Side-chain substitutions in a minibinder against dTDP-4-dehydrorhamnose 3,5-epimerase

The target was dTDP-4-dehydrorhamnose 3,5-epimerase, an enzyme of the pathway that makes dTDP-L-rhamnose. Its site consisted of an exposed beta strand and the surface around it, where hydrophobic side chains lay among charged loops. All structures and outcomes described here were predicted by computation, and none was measured.

Target sequence: MKSEIEGVIVRYLKQYNDDRGWLVELFRQDEIGSGVCPVMSYVSLTRPGIVRGPHEHKDQTDLFCFIGPSTFRLYLWDNRKESSTFGNSIKLDLGEDRWAAVIVPPGVVHGYKNIGSRDGLVYNAANRLYAGEGRNEPVDEIRHEDDTNSPFKIEN

Starting binder sequence: MNYSDLTPEEREEVRQALEREVDENPEKYAAGTKQTAANALYNVSKKLGVTVLTAGEAEELIDYIMELFKR

The binder met the site with its second helix, its third helix and the loop between them. Each variant was made from the parent sequence, meaning the best design up to that point, and was compared with it.

Y42->V, in the second helix, was expected to hurt. The tyrosine had rested against target K14 and hydrogen-bonded to target E31, whereas the valine variant could not be placed reliably. Valine probably lacked the reach of the ring and its hydroxyl.

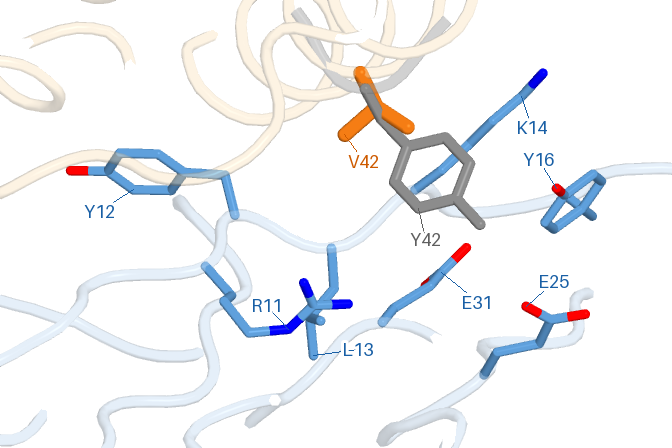
Y42->V near target K14 and E31, with the old side chain in gray, the new one in orange and target residues in blue. Here and below, any dashes link polar atoms that lie close in one sampled model; the text counts only contacts that most of the models share.

In the loop, L53->I was expected to hurt greatly. The leucine had shared a backbone hydrogen bond with target V10, and the variant had no dependable binding mode. Isoleucine offers the same backbone groups, so that contact did not explain the loss.

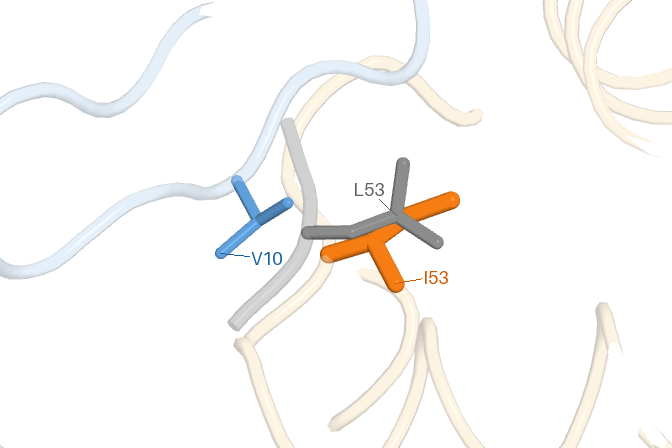
L53->I beside target V10.

V52->A + E59->R, in the loop and third helix, was expected to hurt. Binder V52 had leaned on target I9, while binder E59 had hydrogen-bonded to target Y12, touched target L92 and formed a salt bridge with target R98. The new interface was uncertain, and either the smaller side chain or the reversed charge could have been responsible.

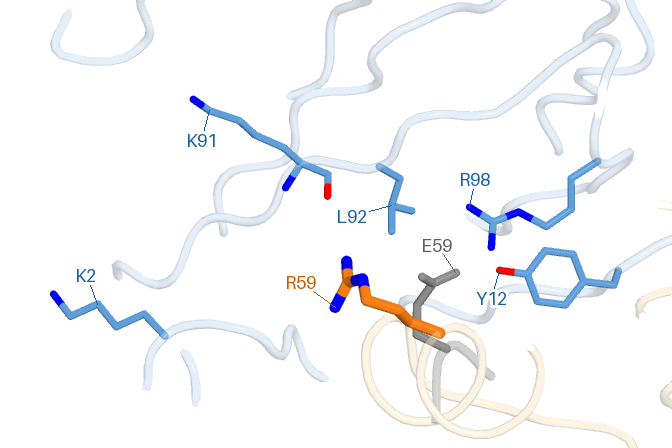
E59->R near target Y12, L92 and R98.

E59->S was expected to hurt badly. No clear placement emerged, and serine, short and neutral, probably could not replace the glutamate's bonds to target Y12 and R98.

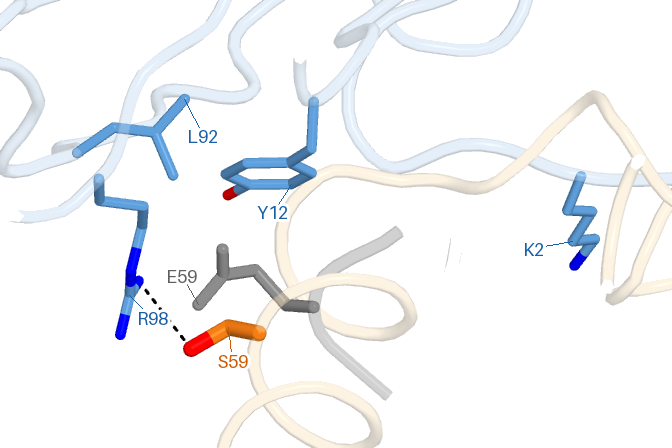
E59->S with target Y12, L92 and R98.

With E59->Y, the expected harm was large, and the binder's position was unresolved. Tyrosine can form hydrogen bonds, but its rigid, uncharged ring may have been a poor substitute for a carboxylate beside target Y12.

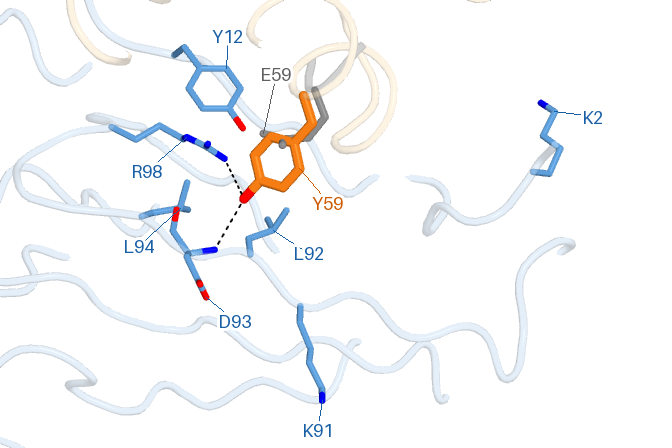
E59->Y among target Y12, L92, L94 and R98.

E59->M was expected to hurt severely, and it gave no trustworthy complex. Methionine roughly matches glutamate in length, which suggested that reach without the polar tip was insufficient.

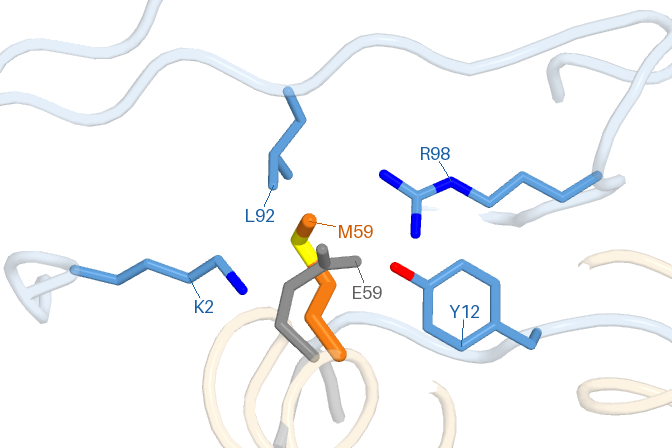
E59->M, overlaid on the parent's pose, near target Y12, L92 and R98.

The third-helix pair E59->D + D63->E was expected to hurt greatly. Binder D63 had made no lasting target contact, and the variant's contacts were uncertain. Aspartate kept the charge at position 59 but may have fallen short of target Y12, although the two substitutions could not be judged separately.

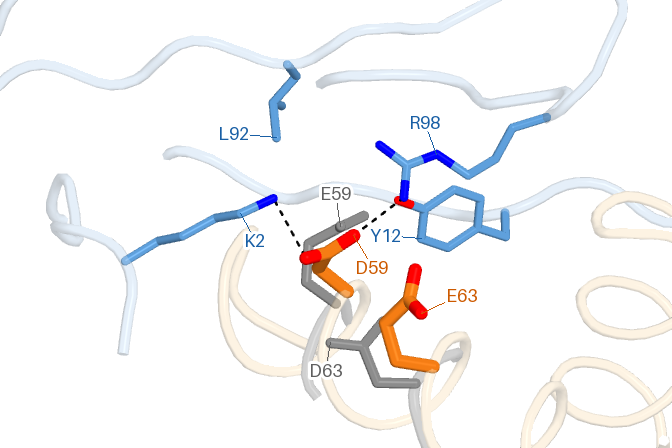
E59->D + D63->E with target Y12, L92 and R98.

N39->D + L53->Q, in the second helix and loop, was expected to do considerable harm. Binder N39 had lain against target K14 and hydrogen-bonded to the backbone of target Q15, while binder L53 had paired with target V10. The variant found no convincing position. Aspartate lacks asparagine's hydrogen-bond donor, but replacing the leucine could equally have mattered.

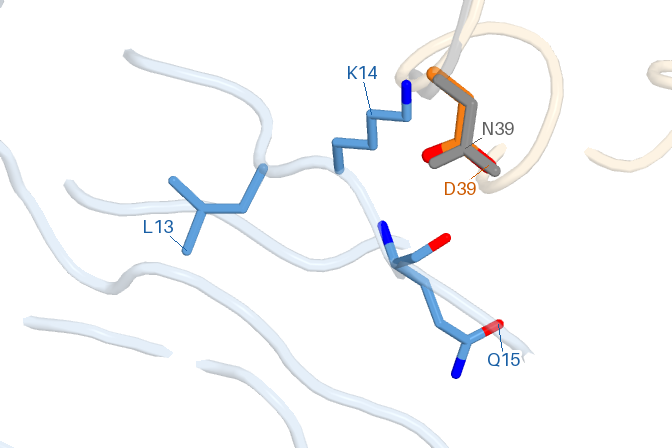
N39->D, overlaid on the parent's pose, near target L13, K14 and Q15.

In the second helix, A38->R was expected to hurt badly. The alanine's methyl group had sat against target Y12, and with arginine the complex was poorly defined. There was probably too little room for a long, charged side chain.

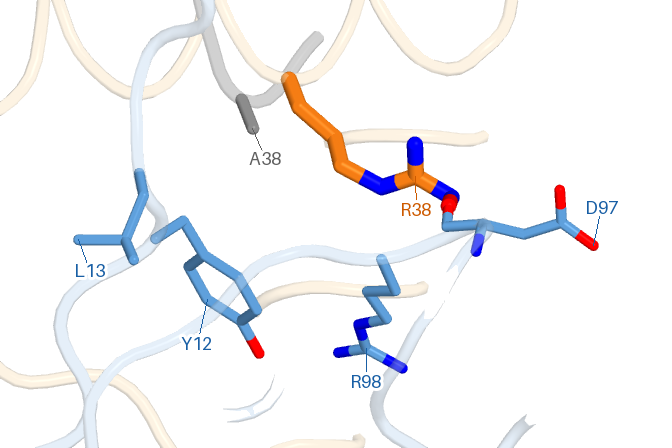
A38->R near target Y12 and R98.

Q35->R, a turn earlier, was expected to hurt greatly. The glutamine had hydrogen-bonded to the backbone of target L13 and W99 and nestled against target Q15 and W99, while its own backbone bonded to that of target D97. No reliable arrangement replaced this. Arginine, longer and unable to accept side-chain hydrogen bonds, probably could not mimic the amide.

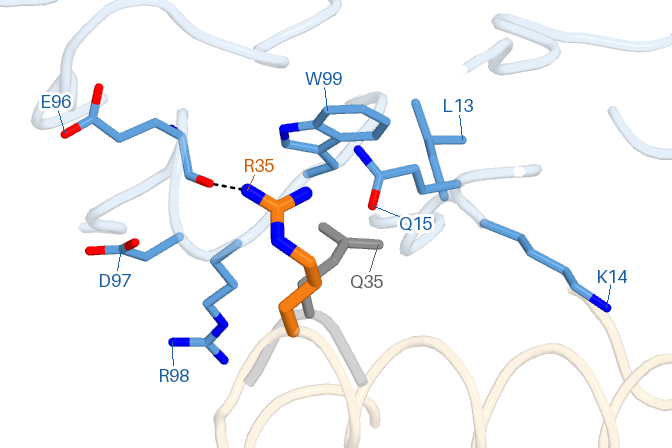
Q35->R among target L13, Q15, D97 and W99.

K34->G, in the same helix, was expected to help greatly. The lysine had pressed against target R98, whereas glycine only grazed target D97 and R98, and binder I62 now settled against that arginine. Removing a positive charge from beside another may have eased repulsion and allowed the new packing. This variant became the parent sequence.

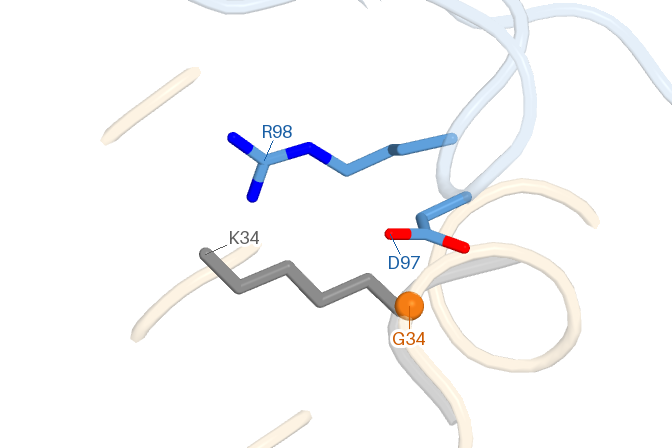
K34->G beside target D97 and R98.

Y42->E was expected to hurt badly. The glutamate kept contact with target K14, touched target L13 and formed a salt bridge with target R11, but the hydrogen bond to target E31 was gone. Binder K46 also gained bonds to target Y16 and E25. These additions apparently could not make up for the tyrosine's ring and hydroxyl, a reminder that new contacts need not mean a better design.

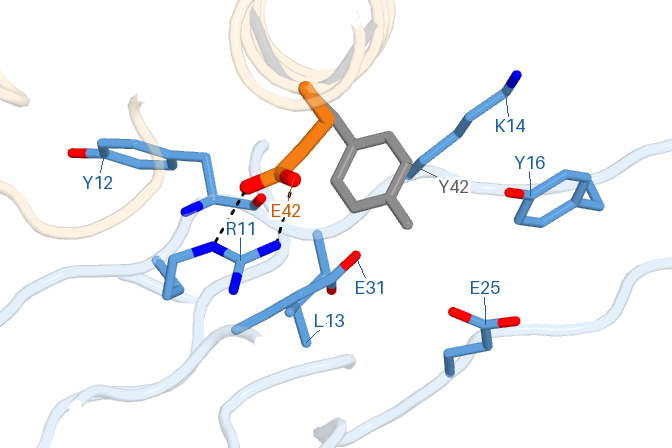
Y42->E among target R11, L13, K14 and E31.

Early in the third helix, A55->G was expected to hurt severely. The alanine had been tucked against target I90 and L92, and the variant could not be positioned with confidence. Glycine removed the methyl group from this hydrophobic patch and may also have loosened the helix.

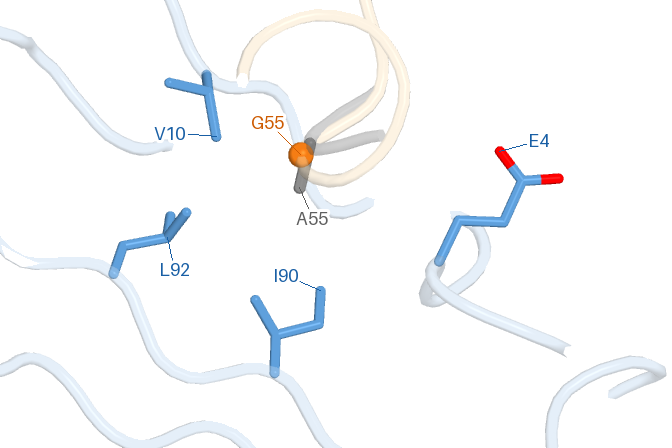
A55->G near target I90 and L92.

For Q35->E + A55->V, the expected harm was large, and the new contacts were unclear. Glutamate could not donate hydrogen bonds to the target backbone as glutamine could, and valine may have crowded target I90 and L92. Neither substitution could be blamed alone.

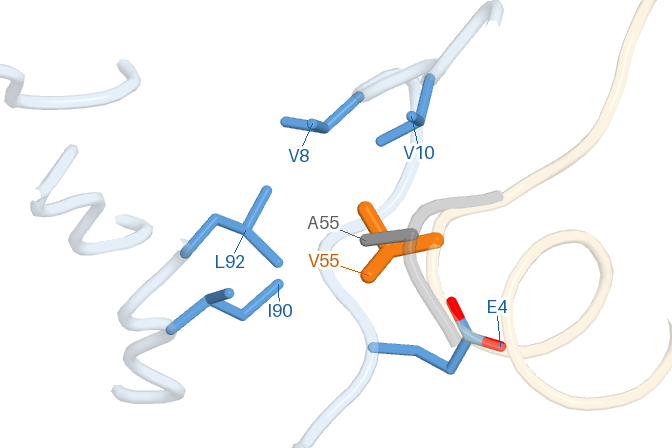
A55->V with target V10, I90 and L92.

N43->D + F69->L, in the second and third helices, was expected to help. Binder position 43 stayed against target K14, but its hydrogen bond to that lysine became a salt bridge. Position 69 had no persistent target contact before or after. Meanwhile, binder Y42 gained packing against target R11 and L13 and moved its hydrogen bond from target E31 to E25. The charge pairing was a plausible cause, though it was not isolated, and both substitutions entered the parent sequence.

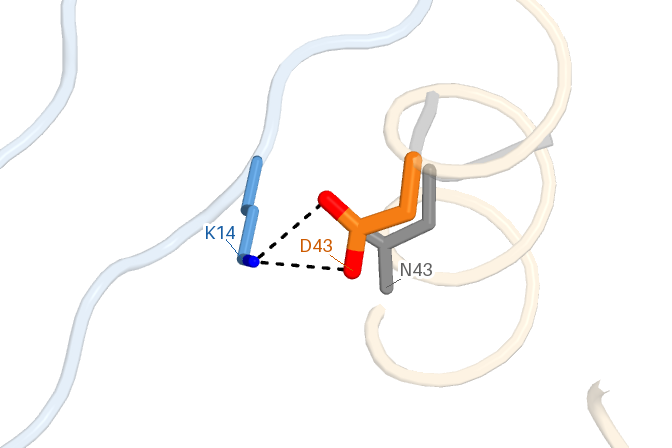
N43->D beside target K14.

In the second helix, K46->V was expected to help. The lysine had only brushed target Y16 and E31, and the valine made similarly faint contact with target R11 and E31. However, binder Y42 regained its hydrogen bond to target E31, and binder S45 formed one with target R11. The benefit was therefore perhaps indirect, with a shorter, neutral side chain letting its neighbors settle. The substitution was carried forward.

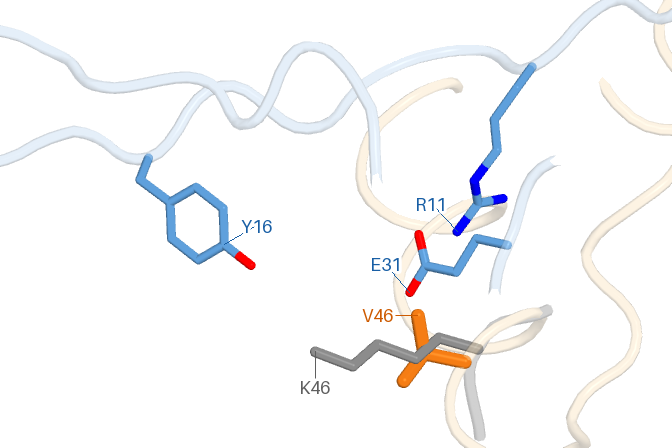
K46->V near target R11, Y16 and E31.

The loop pair T51->V + L53->E was expected to hurt greatly. The threonine had lain against target R11 and E31 and hydrogen-bonded to the latter's backbone, while valine merely skimmed target R11. Binder E53 kept the backbone bond to target V10 and added contact with target I9, and binder E59 picked up contact with target L92. Binder Y42, though, lost its contacts with target R11, L13 and E25. Losing the threonine hydroxyl may have unsettled this region, but the glutamate could also have contributed.

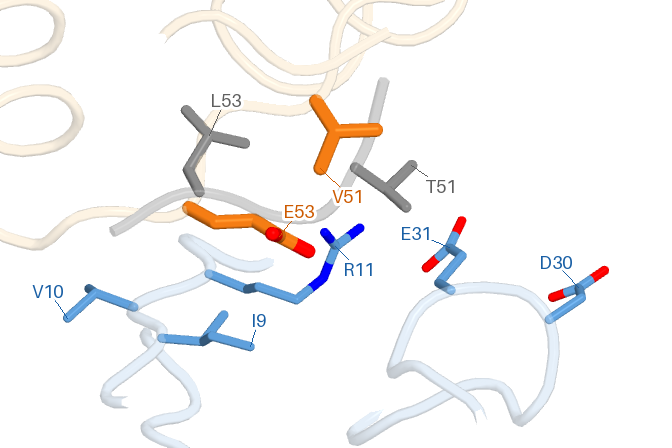
T51->V + L53->E with target I9, V10, R11 and E31.

The best design overall carried K34->G + N43->D + K46->V + F69->L, which together were expected to help greatly relative to the start.

Final binder sequence: MNYSDLTPEEREEVRQALEREVDENPEKYAAGTGQTAANALYDVSVKLGVTVLTAGEAEELIDYIMELLKR

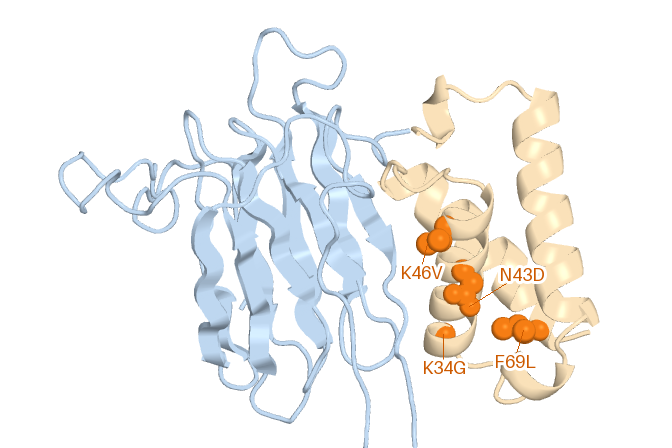
The final complex, with the target in pale blue, the binder in pale orange and the side chains that differ from the start as orange spheres.

Along the binder's second helix, the predictions favored amides at positions 35 and 39 to meet the target backbone, a small alanine at 38 against target Y12, and a tyrosine at 42 lying across target R11, L13 and K14 while reaching target E25 and E31. They preferred glycine to lysine at 34, beside target R98, and valine to lysine at 46, with binder S45 bonding to target R11. An aspartate at 43 facing target K14 was favored too, though it was only tested alongside leucine at 69.

In the loop, the favored binder kept threonine at 51 against target R11 and E31, valine at 52 against target I9 and I32, and leucine at 53 with its backbone paired to target V10, while binder T54 and the backbone of binder G56 held target E4. In the third helix, it kept alanines at 55 and 58 for the hydrophobic surface, glutamate at 59 bonded to target Y12, and isoleucine at 62 against target Y12 and R98. The predictions argued against arginine at binder positions 35 or 38, glycine at 55, and every replacement tried for binder Y42, L53 or E59, even close chemical relatives.